User: The target is adenine phosphoribosyltransferase from Mycoplasma mycoides subsp. mycoides SC, and the starting design is a 68-residue minibinder.

Target: MNLKEFVVDVKDFPKQGIVFKDITPLLNNKDAFKYTIDQMADFIKQLDVDVVVAPEARGFLLASAVAYAANKRFVLVRKPNKLPREVYDVEYSLEYGTNHQQIHVGDLKPNDKVVVIDDVLATGGTMQAIIDLVKLSKAEVIGMSFLIDLTFLHDVNLFDQYKVQKLIKY

Starting design: MTEYERIIDELFEEVKHDISARYYLGMQLASQAIEDPEFGEAFVKVARKYYGKYGDKFKAYIERERNQ

How does the binder sit on the target?

Reply: All structures and binding effects here are inferred by computation, not observed. The binder's second helix runs through the site, with its Tyr23, Tyr24 and Met27 against largely nonpolar surface and its Gln28 and Gln32 hydrogen-bonded to the target's backbone. Helix 1 covers a target loop bearing Pro14, Lys15 and Ile18, while helix 4 meets target Phe152, Leu153 and Tyr170. Each mutant is made from and compared with the reference, meaning the best design so far.

User: Binder Leu29, in helix 2, rests against target Ile18. Does p.Leu29Gly make the binder stick better?

Reply: No, predicted binding is far worse, so the starting design remains the reference. The mutant cannot be placed reliably on the target. Glycine removes the side chain covering target Ile18 and favors helices poorly, so the edit probably costs both packing and support for the central helix.

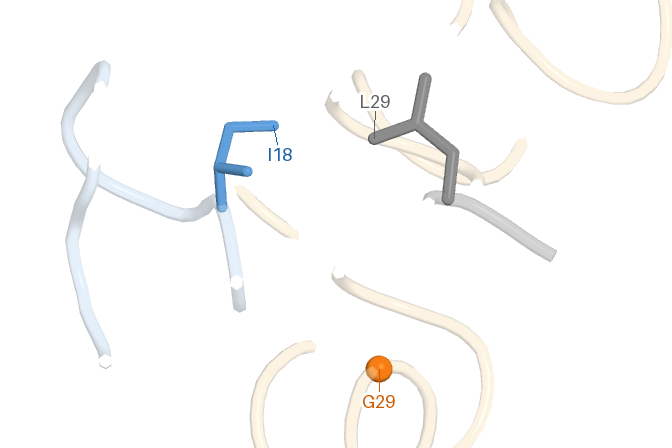
The p.Leu29Gly mutant is laid onto the earlier pose, with the old residue gray, the new one orange and target Ile18 blue. Dashes in these pictures mark polar contacts in a single prediction; the discussion ignores those that don't recur across predictions.

User: Binder Tyr50, in helix 3, lies against target Tyr96. Does p.Tyr50Trp give the target a stronger partner?

Reply: No, an equivalent one by prediction, and the edit is not kept. Tryptophan only grazes target Tyr96. Elsewhere, binder His17 gains a backbone hydrogen bond to target Lys79, and binder Tyr24 leaves target Ile23. The larger ring seems to find no extra surface to cover.

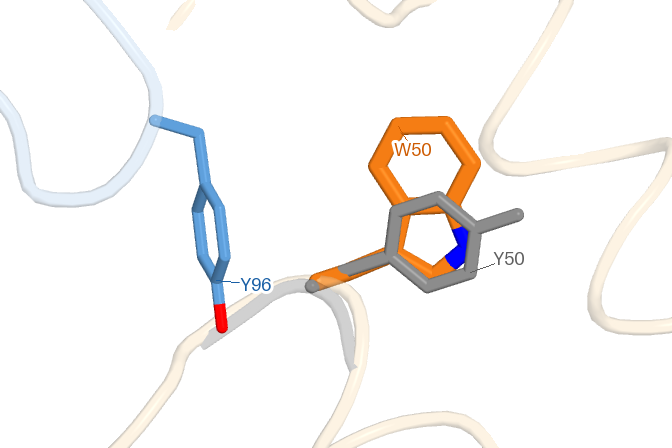
The edit p.Tyr50Trp is shown beside target Tyr96.

User: Binder Gln28, in helix 2, contacts target Phe20 and hydrogen-bonds to the backbone of target Lys21. What is the expected affinity change for p.Gln28Leu?

Reply: A predicted decrease, so glutamine stays. No dependable bound structure emerges. Leucine is similar in size, but its side chain cannot hydrogen-bond, which may leave a backbone group on the target's strand without a partner.

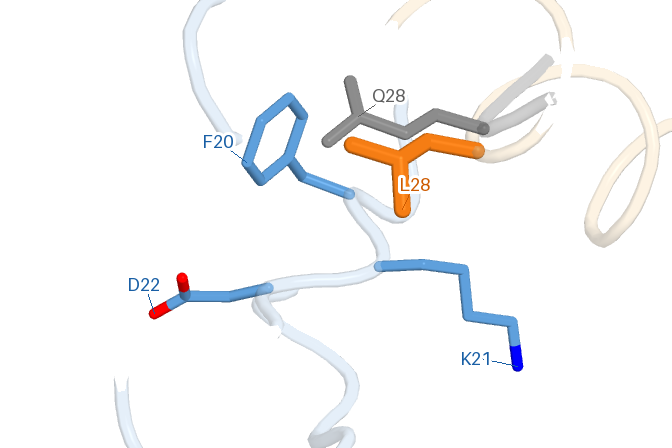
The edit p.Gln28Leu is shown with target Phe20, Lys21 and Asp22.

User: Binder Met27, also in helix 2, sits against target Leu150 and Tyr170. Does p.Met27Glu strengthen, weaken or preserve binding?

Reply: It weakens binding, by this prediction, and the reference is unchanged. The mutant's placement is too uncertain to describe its contacts. A likely cause is the cost of stripping water from a charged carboxylate to press it against a hydrophobic patch.

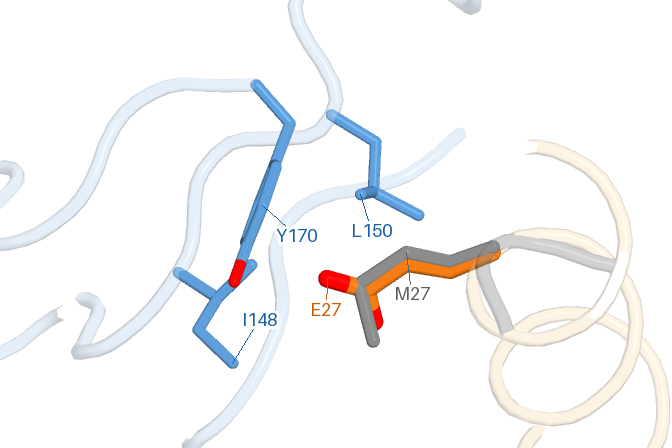
The edit p.Met27Glu is shown with target Ile148, Leu150 and Tyr170.

User: Binder Ile7, in helix 1, touches target Lys15 and Ile18. True or false: p.Ile7Gln would cost the binder some of its binding.

Reply: True, some binding is predicted to be lost, so isoleucine stays. There is no trustworthy pose to inspect. Isoleucine plausibly suits target Ile18 and the hydrocarbon stem of target Lys15 better than a flexible, polar amide does.

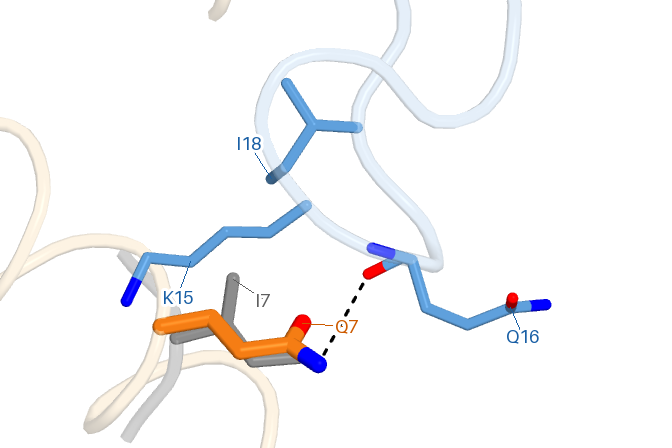
The edit p.Ile7Gln is shown with target Lys15, Gln16 and Ile18.

User: Back to binder Met27 and its contacts with target Leu150 and Tyr170. Would you expect p.Met27Phe to destabilise the complex?

Reply: No, the complex is predicted to be stabilised, and this mutant becomes the reference. Phenylalanine keeps both contacts and also reaches target Lys21, Ile23 and Ile148. Binder Ser31 gains hydrogen bonds to target Asp9 and Lys21, and binder Gln28 now uses its own backbone to bond with that lysine's backbone. Binder Leu11 loses touch with target Lys15 and Ile18. The broad, rigid ring probably fills the hydrophobic patch more completely, which also fits the result with glutamate.

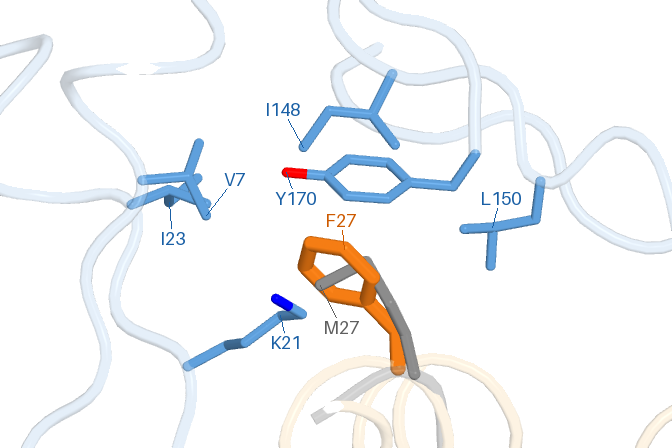
The edit p.Met27Phe is shown among target Val7, Lys21, Ile23, Ile148, Leu150 and Tyr170.

User: Binder Arg22, in helix 2, forms a salt bridge with target Glu95. Does p.Arg22Lys make the binder stick better?

Reply: No, predicted binding stays roughly where it was, and arginine is retained. Lysine keeps the charge but only brushes target Glu95, while binder Lys57 picks up contact with target Phe152. The salt bridge may be worth little, as is common when water competes for the charges.

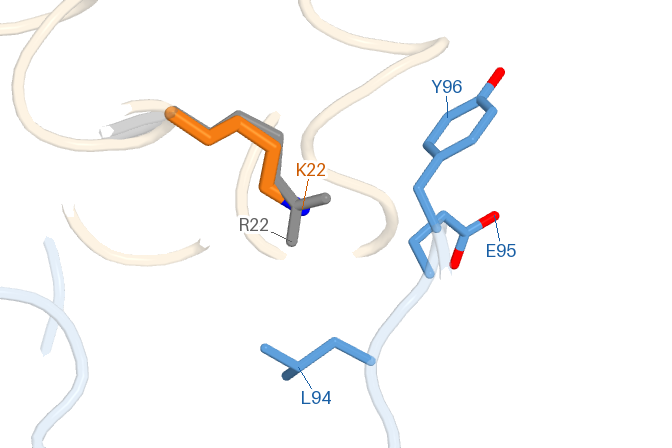
The edit p.Arg22Lys is shown with target Leu94, Glu95 and Tyr96.

User: Binder Ala30, in helix 2, has no consistent contact with the target. Does p.Ala30Leu make a stronger partner than the reference?

Reply: Yes, a far stronger one by prediction, and it becomes the reference, carrying Phe27 along. Leucine reaches target Phe152. Binder Ile19 also gains a backbone hydrogen bond to target Asn99, binder Ser20 bonds to target Thr126, and binder Leu25 meets target Phe20. Leucine likely covers aromatic surface that alanine is too short to reach, and may help seat the whole helix.

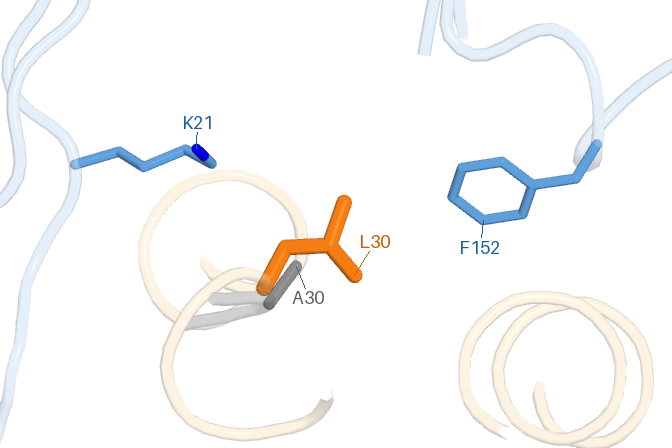
The edit p.Ala30Leu is shown with target Lys21 and Phe152.

User: In this reference, binder Tyr24 in helix 2 lies against target Arg58 and Val120. What affinity change is expected for p.Tyr24Gln?

Reply: A decrease is expected, so tyrosine stays. Glutamine makes only glancing contact with target Arg58 and Asp119. Binder Tyr54 gains contact with target Glu95, but binder Ser20 loses its bond to target Thr126, and binder Leu25 and Leu29 both leave target Phe20. The ring apparently supplies a flat packing surface that also steadies neighbouring contacts.

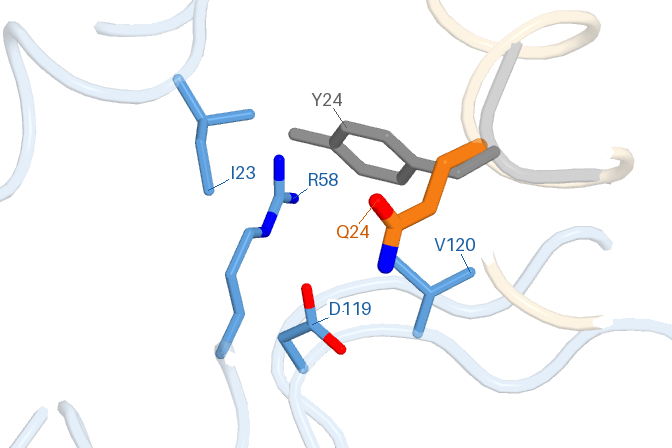
The edit p.Tyr24Gln is shown with target Ile23, Arg58, Asp119 and Val120.

User: Binder His17, in the loop before helix 2, makes a backbone hydrogen bond to target Asn99. Does p.His17Asp strengthen, weaken or preserve binding?

Reply: It preserves binding, as modelled, and is not carried forward. Aspartate scarcely meets target Asn99. Binder Lys53 gains a backbone hydrogen bond to target Glu95, while binder Lys16 and Phe39 part from target Tyr96 and Ile18, respectively. These shifts may offset one another or simply matter little.

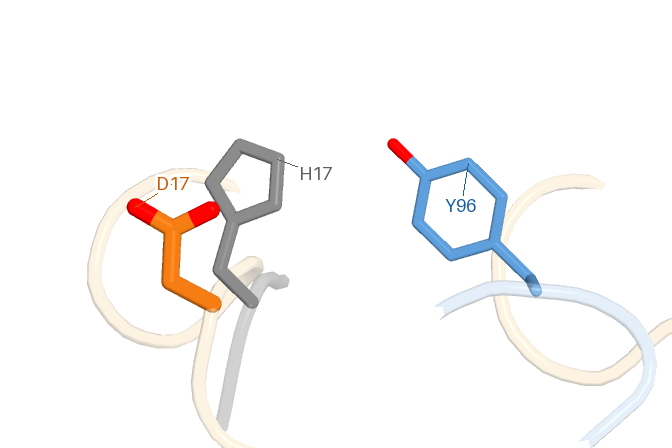
The edit p.His17Asp is shown beside target Tyr96.

User: Binder Lys57, in helix 4, rests on target Phe152 and Leu153. True or false: p.Lys57Arg would cost some binding.

Reply: False; predicted binding is retained at about the same level, and the reference stands. Arginine keeps both contacts, touches target His154, hydrogen-bonds to the backbone of target Phe152 and forms a salt bridge with target Asp155. Binder His17 loses its bond to target Asn99. The added polar contacts may only just repay the cost of shedding water and immobilising a long side chain.

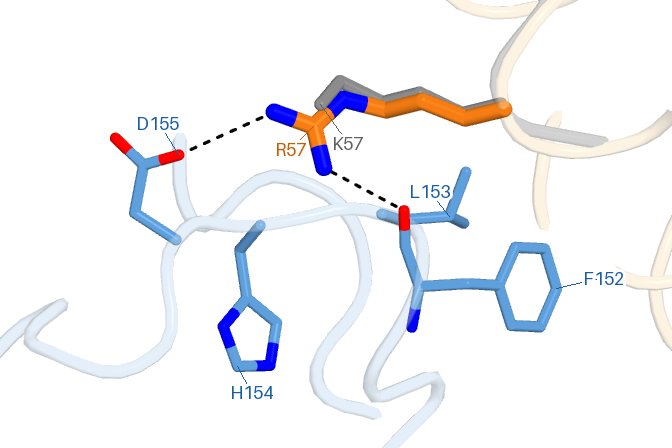
The edit p.Lys57Arg is shown with target Phe152, Leu153, His154 and Asp155.

User: Binder Gly52, in the loop between helices 3 and 4, just skims target Glu95. Would you expect p.Gly52Asn to destabilise the complex?

Reply: Yes, the predicted destabilisation is large, so glycine stays. The mutant has no well-defined position on the target. Glycine's faint contact does not explain so large an effect; the turn may need its backbone freedom or lack room for a side chain.

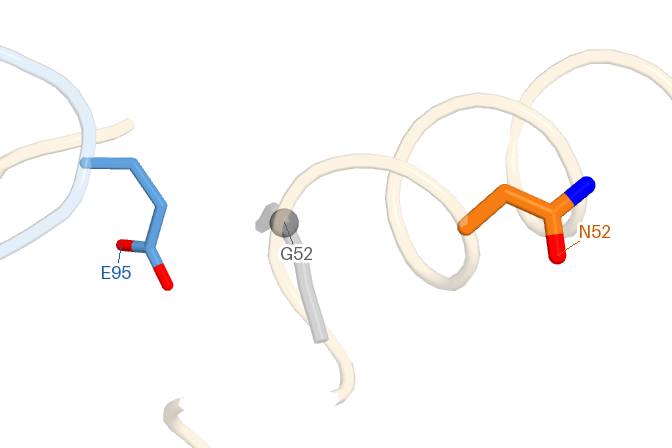
The p.Gly52Asn mutant is laid onto the earlier pose near target Glu95.

User: Binder Tyr50 still lies against target Tyr96. Does p.Tyr50Phe make the binder stick better?

Reply: No, computed binding is about the same, and the edit is set aside. Phenylalanine touches target Tyr96 only lightly, and binder Lys16 loses its contact with that residue. Together with the tryptophan mutant, this suggests that neither the hydroxyl nor the exact ring size matters much here.

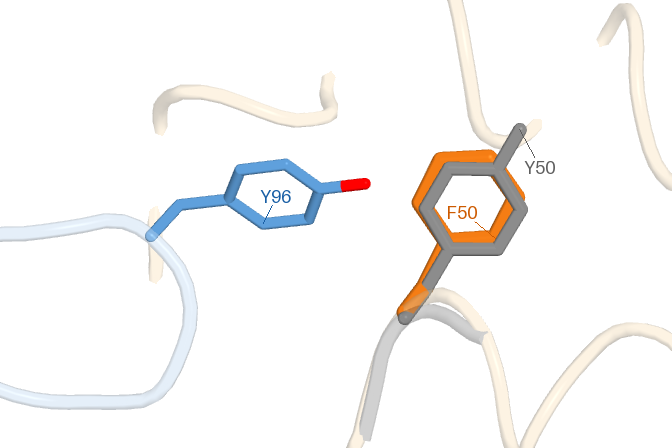
The edit p.Tyr50Phe is shown beside target Tyr96.

User: Returning to binder Gly52, with its faint contact to target Glu95, does p.Gly52Asp give the target a stronger partner?

Reply: No, a far weaker one by prediction, so the reference holds. Again the bound arrangement is unresolved. Repulsion from target Glu95 could contribute, but neutral asparagine also fares very poorly, so the loss of glycine from the turn is the likelier shared cause.

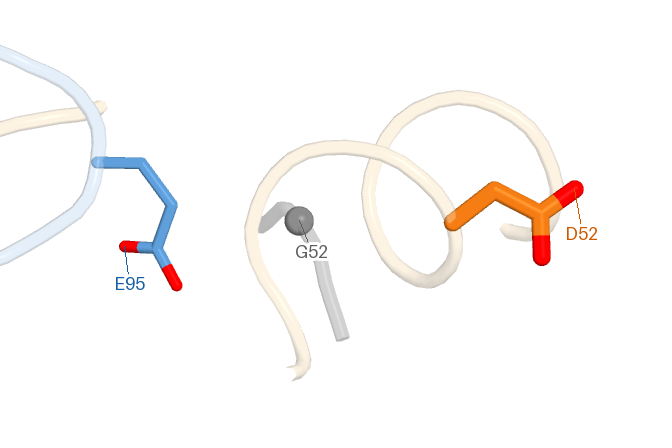
The p.Gly52Asp mutant is laid onto the earlier pose near target Glu95.

User: Binder Tyr51, in helix 3, makes marginal contact with target Glu95. What is the expected affinity change for p.Tyr51Phe?

Reply: None to speak of is predicted, and the edit is not adopted. Phenylalanine likewise only grazes target Glu95. Binder Arg6 comes near the similarly charged target Lys15, and binder Ser20 loses its bond to target Thr126. The tyrosine hydroxyl appears dispensable.

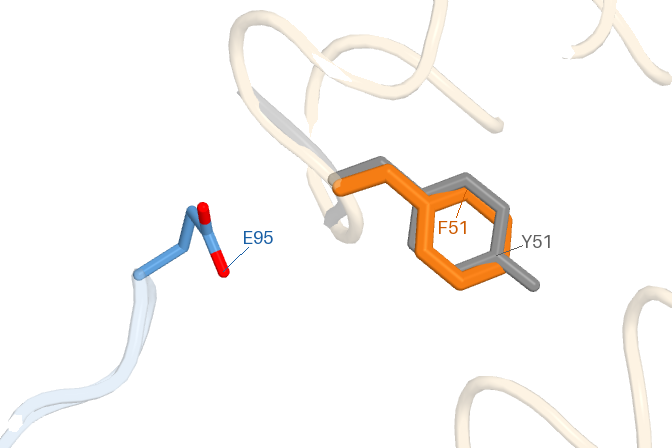
The edit p.Tyr51Phe is shown beside target Glu95.

User: At that same binder Tyr51, on the fringe of target Glu95, does p.Tyr51Leu strengthen, weaken or preserve binding?

Reply: It strengthens binding, by this prediction, and the mutant becomes the reference. Leucine only brushes target Glu95 and Tyr96. Binder His17 and Ile19 lose their backbone hydrogen bonds to target Asn99, and Ile19 also leaves target Tyr92, so the contacts do not explain the gain. Since phenylalanine makes little difference, a smaller, nonaromatic side chain may fit better among the binder's own helices.

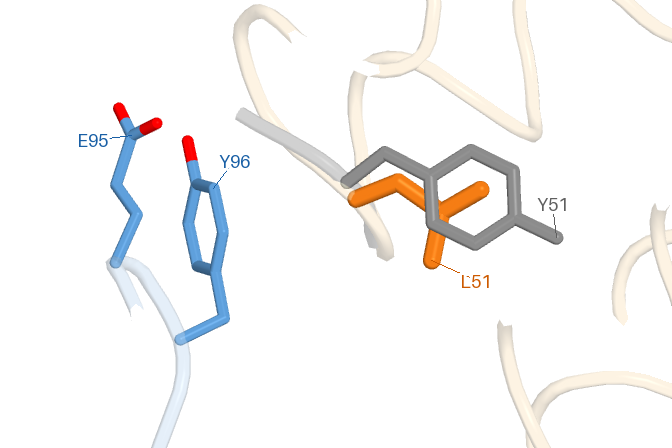
The edit p.Tyr51Leu is shown with target Glu95 and Tyr96.

User: Which design is best overall?

Reply: The one combining p.Met27Phe, p.Ala30Leu and p.Tyr51Leu. Its predicted binding is far better than the starting design's, and its interface is modelled with confidence.

Final design: MTEYERIIDELFEEVKHDISARYYLGFQLLSQAIEDPEFGEAFVKVARKYLGKYGDKFKAYIERERNQ

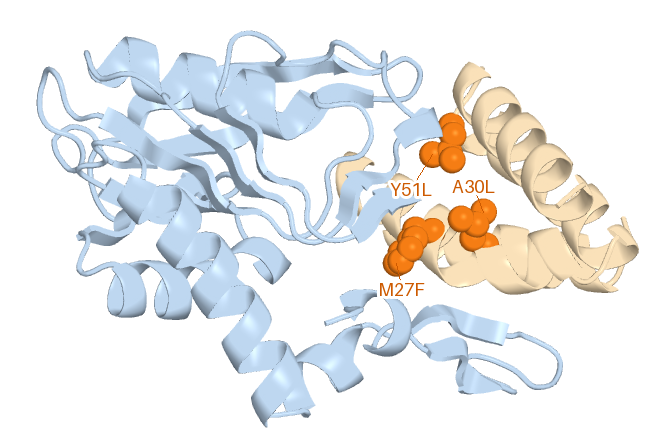
The whole final complex is shown with the target pale blue, the binder pale orange and the side chains that differ from the start as orange spheres.

User: What does this target want from a binder?

Reply: The predictions favor an interface carried by binder helix 2, with large hydrophobic side chains: Phe27 against target Ile148, Leu150 and Tyr170, Leu30 against target Phe152, and Tyr24 against target Arg58 and Val120. They also favor keeping binder Ile7 and Leu29 nonpolar, and glutamine at binder position 28 beside the target's strand. Binder Ser31 and Gln32 add hydrogen bonds, and binder Tyr54, Phe58 and Tyr61 add aromatic packing, though no mutant tests them.

At the edge of the site, the predictions favor leucine at binder position 51 and glycine at 52. The edits at binder positions 17, 22, 50 and 57 change little, even when they add polar contacts. In the binder, the predictions argue against a negative charge at 27, glutamine at 7 or 24, leucine at 28, glycine at 29, and asparagine or aspartate in the turn at 52.